The target was a BFN domain-containing protein from Chlamydiota, possibly a single domain of it.

Target sequence: MQSELIQLNFDKIMQTRSYTVVILGTAEKRFAVYTDPQIGKTLQMFLTEAERLRPLTHDLIDKIFNGLDISVKQVVINDVQDTIYFARLFLEQNIGEMKHILEIDARPSDCLTLALMNNAPVYCTKEVLEKTIAVEE

Starting nanobody (VHH): QVQLVESGGGLVQAGGSLRLSCAASGYTFRIKSMGWYRQAPGKERELVAGIDSFSGSTYYADSVKGRFTISRDNAKNTVYLQMNSLKPEDTAVYYCAAVRVLSKGPAYWGQGTQVTVSS

Backbone model:
């Protein structure tokens, strides 16, 4: 993959009864990623740093990463087919003096959650940005 | 996680101009807006100007409208405050601030830069 990466910012999240809309982009172009309401609620909790009585699934994942010396390096939204976006989660694990890079296919919503928790940058490819339907304010 | 570094403060005579800069570094993914606050001795910190990261919409306090202009360089994650026609009443420590998505107020603050306007 030689594609140019475009760094994204999080604009807003809008919840409905049927789905959640996450708006990402740059100052020049924004686009919508749709996800189910439960995952949207989870994203919103991490965005507001809401206190949680019990760890959520993403908290569990983060604890496993820490225990295995895995860091979240970046997220890349690397494809869109119709209205369905695909993302890659880039992880780095240190085992002794060796560094292992893992690139994992995952839902954009899970990748965004882990990126927020770990302060990891979020990108899309130039090709994805060109294919998106722009969202206006 | 986000560092804000101000520059451009100093001493200037009334009627003069100064340009403040604030560079943001670190994790900027969730920054919704940036702006400038000021605090004069013995007074509460007040919002002077703000700019939204996506729309570019601006806000100005009434006391600075027409004299101050906020702008943003997206490539540098930097905001600027051009201060013209300065008055002694503008003397204060000026703080850069950033607001996160879904936060109620500024989450990050710079250390401040002194602006002193002599009569």
């Amino acid at each position: 993959m030689q594609s140019e990466l475009i760094q994204l910012n999080f604009d807003k999240i809008m919840q409905t009864r049927s789905y959640t809309v996450v708006i990402l982009g740059t100052a020049e172009k924004r686009f919508a990623v749709y996800t189910d309401p439960q995952i949207g609620k989870t994203l919103q909790m991490f965005l507001t740093e809401a206190e949680r009585l019990r760890p959520l699934t993403h908290d569990l994942i983060d604890k496993i990463f820490n225990g295995l010396d895995i860091s979240v390096k970046q997220v890349v939204i690397n494809d869109v087919q119709d209205t369905i976006y695909f993302a890659r989660l880039f992880l780095e694990q240190n085992i002794g003096e060796m560094k292992h890079i893992l690139e994992i296919d995952a839902r954009p919503s899970d990748c965004l959650t882990l990126a927020l928790m770990n302060n990891a940058p979020v990108y899309c490819t130039k090709e994805v940005l060109e294919k998106t339907i722009a969202v206006e304010e | 996680q986000v560092q804000l570094v101000e520059s451009g403060g100093g001493l200037v005579q009334a009627g003069g101009s100064l340009r403040l800069s604030c560079a943001a570094s670190g994790y900027t993914f969730r920054i919704k807006s940036m702006g400038w606050y000021r605090q004069a001795p013995g007074k509460e910190r007040e919002l002077v100007a703000g700019i939204d990261s996506f729309s570019g919409s601006t806000y100005y306090a009434d006391s600075v409208k027409g004299r101050f202009t906020i702008s943003r360089d997206n490539a540098k994650n930097t905001v600027y405050l051009q201060m013209n026609s300065l008055k002694p009443e503008d003397t204060a420590v000026y703080y850069c601030a950033a607001v996160r998505v879904l936060s109620k107020g500024p989450a990050y603050w710079g250390q401040g830069t002194q602006v002193t306007v002599s009569s």

The target's site combined the Gln7–Ile13 and Leu24–Arg30 stretches, a helix ending near Glu49, and the Leu112–Val122 region. Numbering is sequential along each chain, without an antibody scheme. Below, mutated residues belong to the binder and their contact partners to the target. All structures and binding effects were computed, not measured.

The first variant was S53T+F54M, in CDR2. Ser53 had grazed Ala27, while Phe54 lay against Asn9, Phe10, Asp11, Gly25, Thr26 and target Arg30. Compared with the starting design, the pair produced tighter predicted binding and became the current lead. Thr53 still only grazed Ala27, Met54 gave up Asn9 and Phe10, and binder Phe29 reached Leu112. Flexible methionine may have suited this largely polar patch, though neither mutation was isolated.

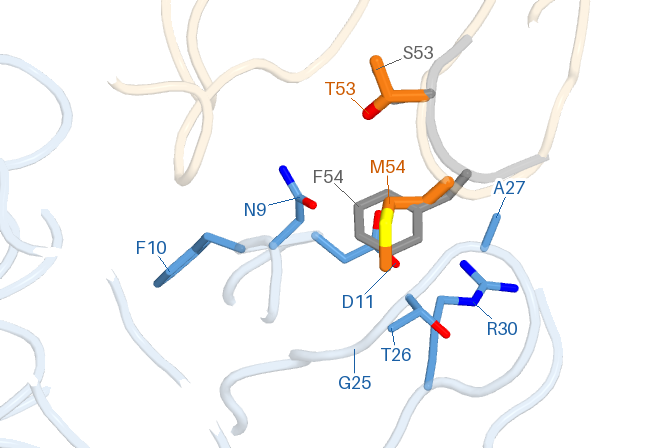
S53T+F54M near target Asp11, Thr26 and Ala27, with old side chains gray, new ones orange and target residues blue. Here and below, any dashes link polar atoms that lie close in one sampled model; the text goes by what most predictions agree on, which may be fewer bonds.

T28I+I31L changed CDR1, where Thr28's backbone hydrogen-bonded to Asn9 and Ile31 had no steady partner. The variant was predicted to lose much of its affinity. Ile28 kept the bond and added packing against Gln7, while Leu31 brushed Asn9. Binder Phe29 lost Leu112, but these small shifts hardly explained the drop.

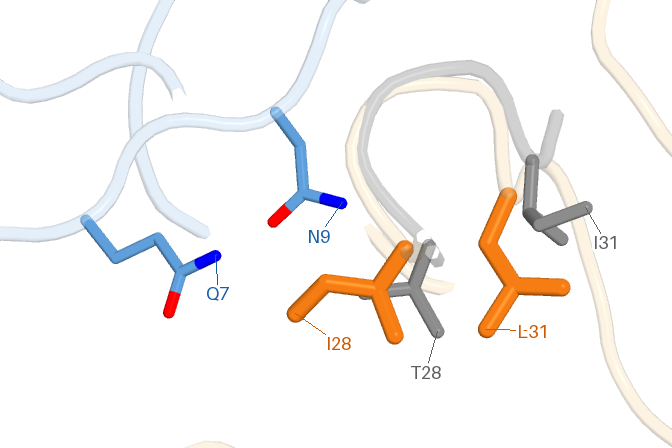
T28I+I31L beside target Gln7 and Asn9.

Y27H+I31L paired the same leucine with replacement of Tyr27, which rested against Asn119 and Ala120 and hydrogen-bonded to the backbones of Ala115 and Ala120. The model indicated severely impaired binding. It found no reliable placement, leaving no new contacts to interpret.

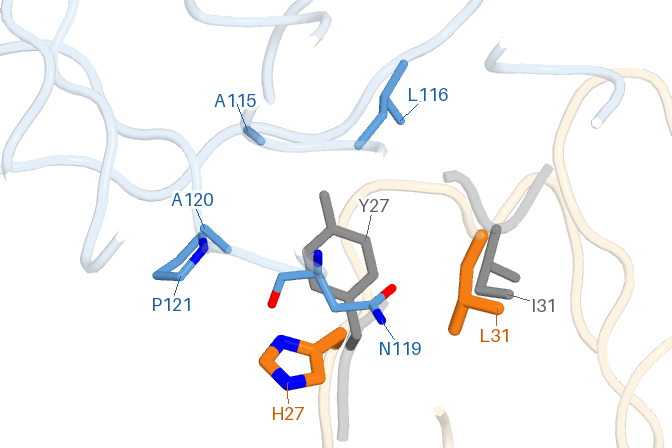
Y27H+I31L with target Ala115, Asn119 and Ala120.

R30T+M54D replaced binder Arg30, which touched Leu116 and Leu47 and bonded to the latter's backbone, and Met54, which lay against Asp11, Gly25, Thr26 and target Arg30. Predicted binding was far looser than the current lead's. The binder's position was uncertain, but an aspartate near target Asp11 could have caused charge repulsion.

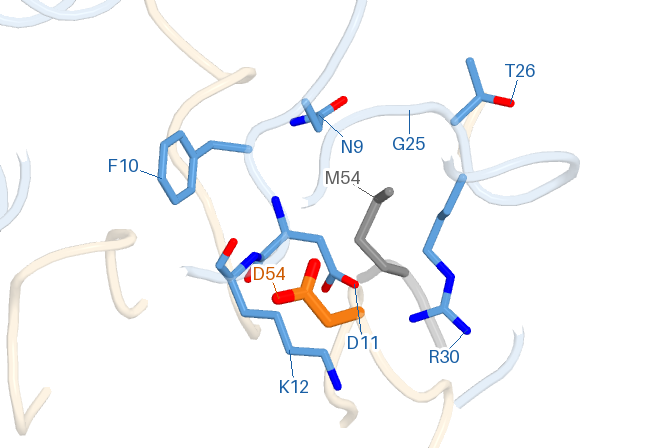
M54D overlaid on the earlier design's pose, near target Asp11 and Arg30.

Y27H+L102F+G105E combined histidine at the Ala120 contact with two CDR3 mutations. Leu102 had touched Ile13, Gln44, Leu47 and Thr48, and Gly105 nothing consistently. The variant was expected to keep about the same affinity, and was not adopted. His27 retained the Ala120 bond and reached Leu116, Phe102 met Phe10, Leu47 and Thr48, and Glu105 found no partner. Binder Arg30 switched its hydrogen bond from Leu47 to Leu116, so gains and losses may have cancelled.

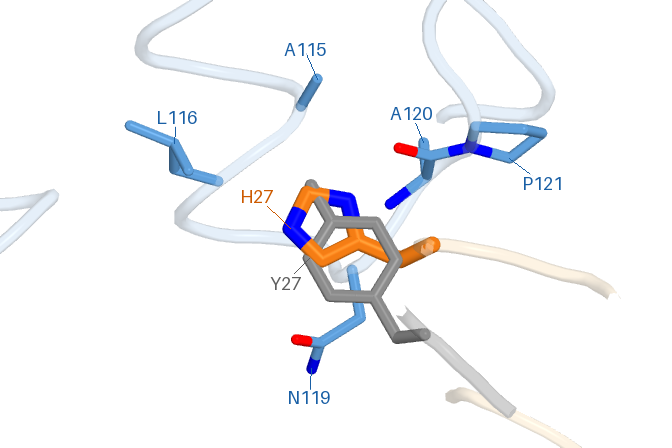
Y27H among target Leu116, Asn119 and Ala120.

Y27L+F29H altered Tyr27, with its bonds to Ala115 and Ala120, and Phe29, which nestled among Leu8, Asn9, Phe10, Leu24, Leu112, Leu116 and Val122. Modelling gave greatly impaired binding. No dependable complex emerged. Polar histidine plausibly suited that greasy pocket poorly, and leucine's side chain could not hydrogen-bond.

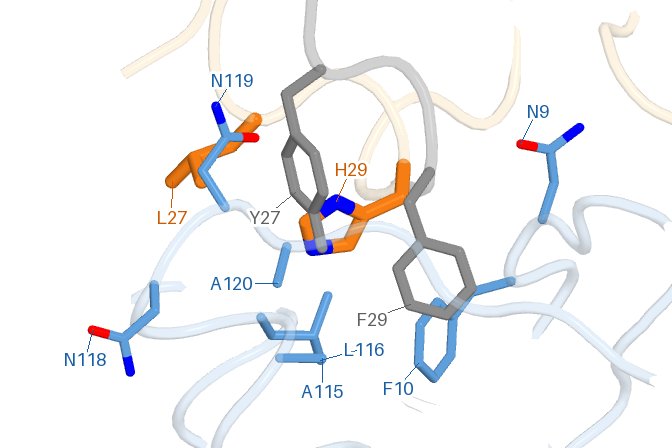
Y27L+F29H near target Phe10, Leu116 and Ala120.

Y27H+T28I+L102F revisited Tyr27 by Ala120, Thr28 by Asn9 and Leu102 on the Leu47 helix. Against the current lead, it produced tighter computed binding and was carried forward. His27 lay against Leu116, Asn119 and Ala120, Ile28 against Gln7, and Phe102 against Phe10, Leu47 and Thr48. The earlier Y27H+L102F+G105E had only broken even, hinting that isoleucine's extra nonpolar surface helped here, although position 105 also differed.

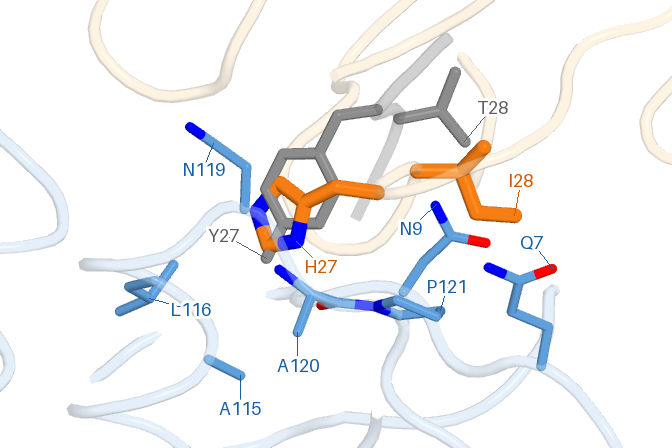
Y27H+T28I with target Gln7, Asn9 and Ala120.

I31L+V99T changed Ile31, which now skimmed Asn9, and Val99, which had no lasting contact. The variant was predicted to lose affinity. Contacts stayed the same and offered no explanation. Every variant containing I31L had fared worse, so isoleucine may have supported the loop's shape, but it was never changed alone.

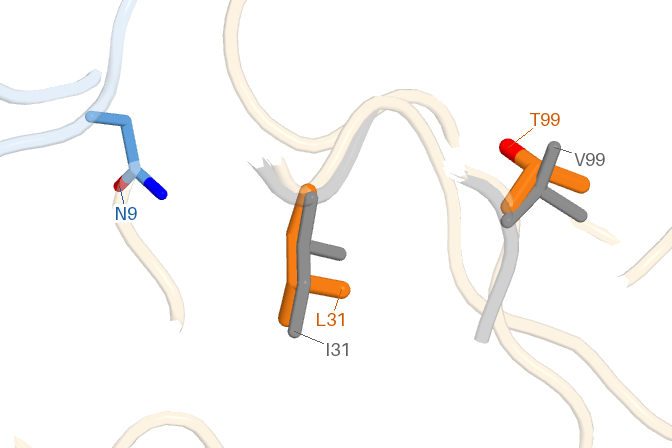
I31L+V99T with target Asn9.

M54G+F102L removed the side chain lying against Asn9, Asp11, Thr26 and target Arg30, along with the ring against Phe10, Leu47 and Thr48. The model reported sharply impaired binding. It could not place the binder confidently, possibly because two loops lost packing surface at once.

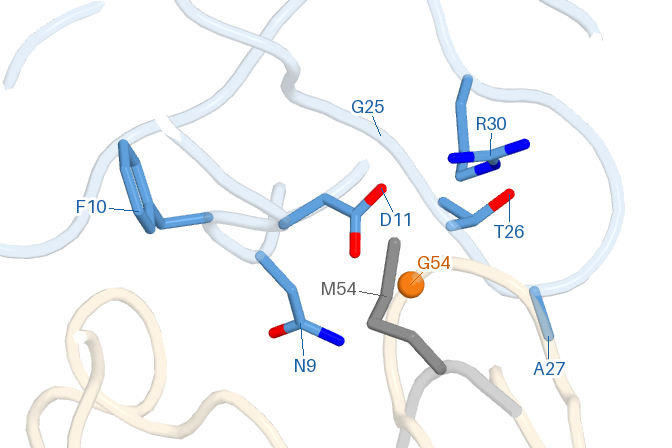
M54G near target Asp11, Thr26 and Arg30.

H27S+M54W+R100H touched all three loops: His27 had bonded to Ala120, Met54 sat by Asp11, and Arg100 formed a salt bridge with Glu49. Relative to the current lead, modelled binding was much looser. Ser27 kept the bond but lost Leu116, Trp54 spread across more of the target, and His100 scarcely reached Glu49. Histidine is mostly uncharged, so the missing salt bridge was one plausible cause.

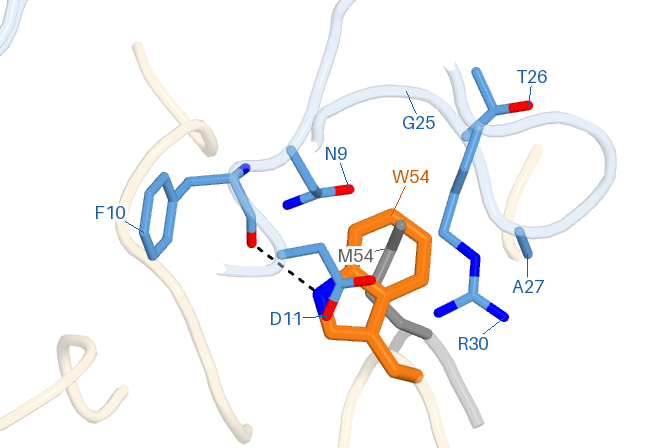
M54W beside target Phe10, Asp11 and Thr26.

R30V+G105E replaced the contact-free Gly105 and binder Arg30, which by now paired with Glu49 and hydrogen-bonded to Leu116 and Asn119. The variant was predicted to gain affinity and became the current lead. Val30 only brushed Leu116 and Glu105 had no steady partner, but binder Arg100 gained packing against Glu49 and bonds to the backbones of Phe46 and Leu47. Removing one of two arginines sharing Glu49 may have let the other settle.

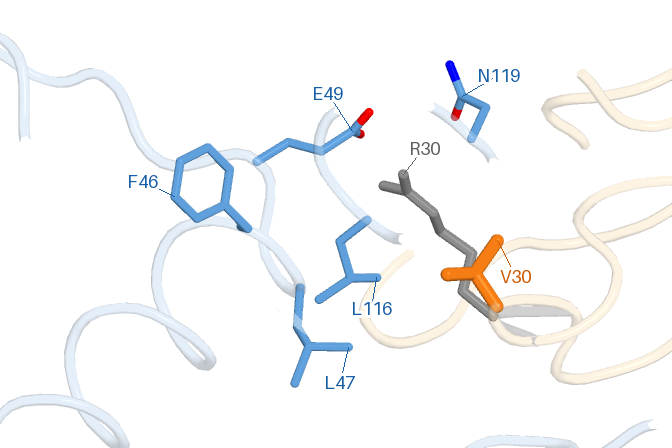
R30V near target Glu49, Leu116 and Asn119.

G26Y+F29I+R100L changed Gly26, whose backbone bonded to Gln7, Phe29 in the hydrophobic pocket, and Arg100 at Glu49. The model's output was heavily impaired binding. No trustworthy arrangement was found. Isoleucine may have underfilled the pocket, and leucine could supply neither arginine's charge nor its hydrogen bonds.

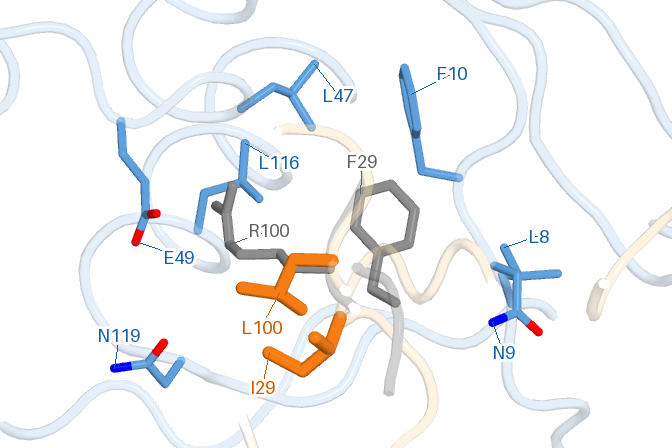
F29I+R100L overlaid on the earlier design's pose, with target Phe10, Glu49 and Leu116.

M54F+F102L restored two starting residues, replacing Met54 by Asp11 and Thr26, and Phe102 by Phe10, Leu47 and Thr48. It produced far looser predicted binding than the current lead. Phe54 regained its broad footprint, while Leu102 missed Leu47. Binder Gly26 also lost its bond to Gln7, and framework Asn74 its packing against Glu28, suggesting that the nanobody sat differently.

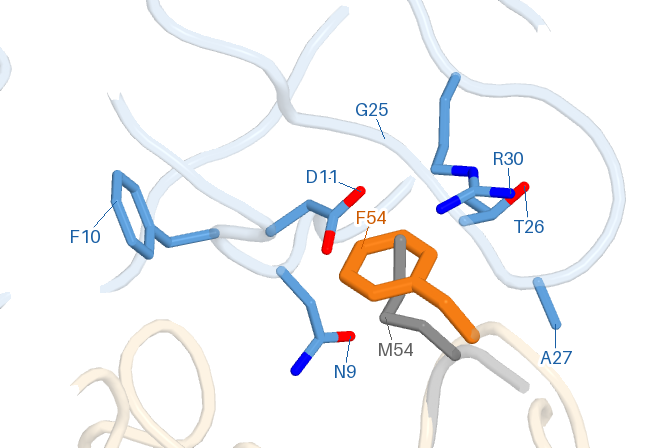
M54F among target Asn9, Asp11 and Thr26.

H27F+M54Q+F102E changed the residues facing Ala120, Asp11 and Phe10, respectively. The variant was expected to lose a great deal of affinity. Without a credible structure, the reasons were conjectural: phenylalanine lacked histidine's hydrogen-bonding atoms, and glutamate would have brought charge to a nonpolar patch.

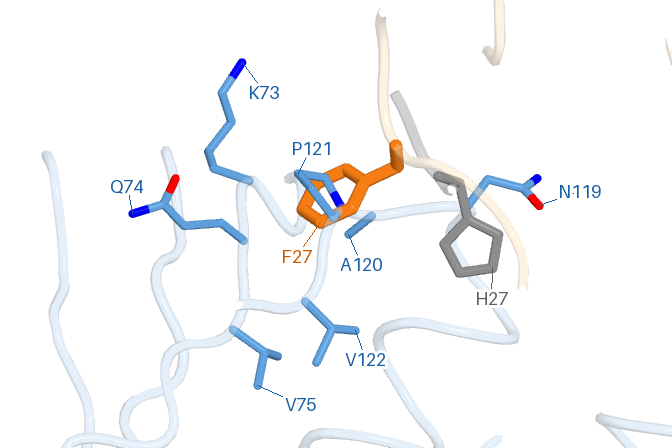
H27F overlaid on the earlier design's pose, near target Asn119, Ala120 and Pro121.

S55T+F102D replaced Ser55, which grazed target Arg30, and the ring against Phe10, Leu47 and Thr48. The calculation showed strongly impaired binding. The binding geometry remained unresolved. As with glutamate, the cost of burying an acid at position 102 was a likely contributor.

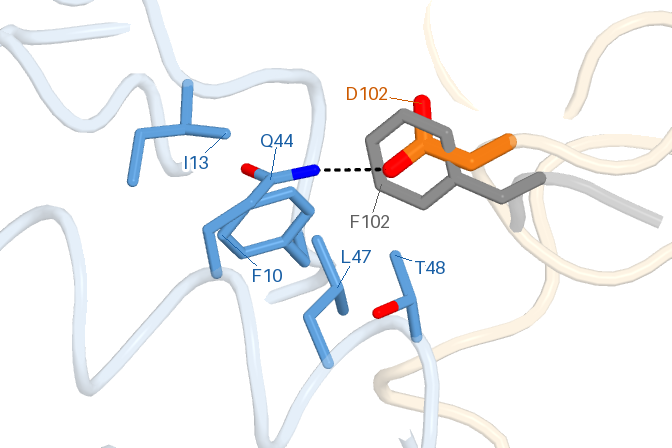
F102D with target Phe10, Leu47 and Thr48.

G26P+I28P placed prolines where the binder's backbone had bonded to Gln7 and Asn9. Compared with the current lead, it gave looser predicted binding. Both bonds disappeared, Pro28 lay against Asn119, and binder His27 left its Ala120 bond for one to Gln7. Proline restricts the backbone and lacks an amide hydrogen, which probably forced the loop to rearrange.

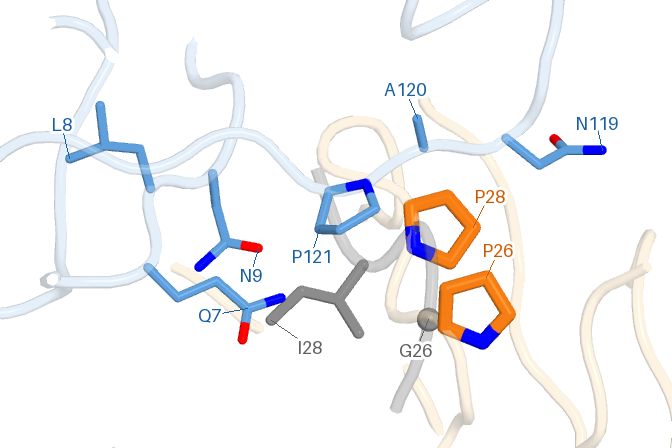
G26P+I28P near target Gln7, Asn9 and Asn119.

The best design overall carried Y27H+T28I+R30V+S53T+F54M+L102F+G105E. It had a confidently modelled interface and was predicted to bind far better than the start.

Final sequence: QVQLVESGGGLVQAGGSLRLSCAASGHIFVIKSMGWYRQAPGKERELVAGIDTMSGSTYYADSVKGRFTISRDNAKNTVYLQMNSLKPEDTAVYYCAAVRVFSKEPAYWGQGTQVTVSS

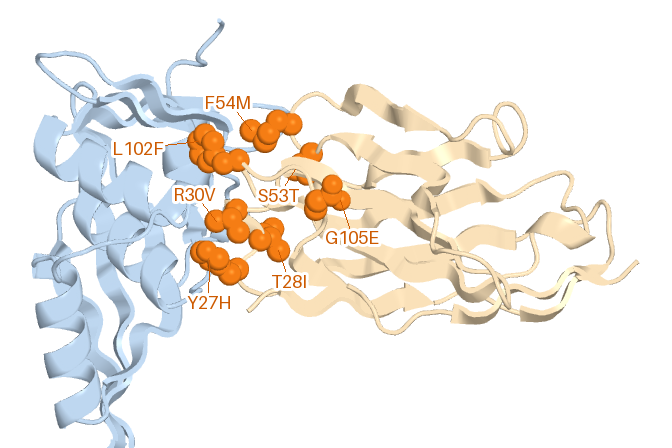
The final complex, with the target pale blue, the binder pale orange and side chains that differ from the start as orange spheres.

The predictions favored a binder with Phe29 in the target's hydrophobic pocket, flanked by a hydrogen-bonding His27, a nonpolar Ile28 and a CDR1 backbone free to bond with target Gln7, Asn9 and Phe10. In CDR3 they favored positive Arg100 at target Glu49, with Val101 and aromatic Phe102 against target Phe10. Elsewhere in the binder, they preferred flexible methionine at 54 and small, uncharged valine at 30. The changes to avoid were acids at 54 or 102, prolines at 26 and 28, leucine at 31, and replacement of Phe29 or Arg100. Larger rings at 54 touched more of the target without accompanying any predicted gain. Because mutations always came in groups, each of these preferences remained an inference.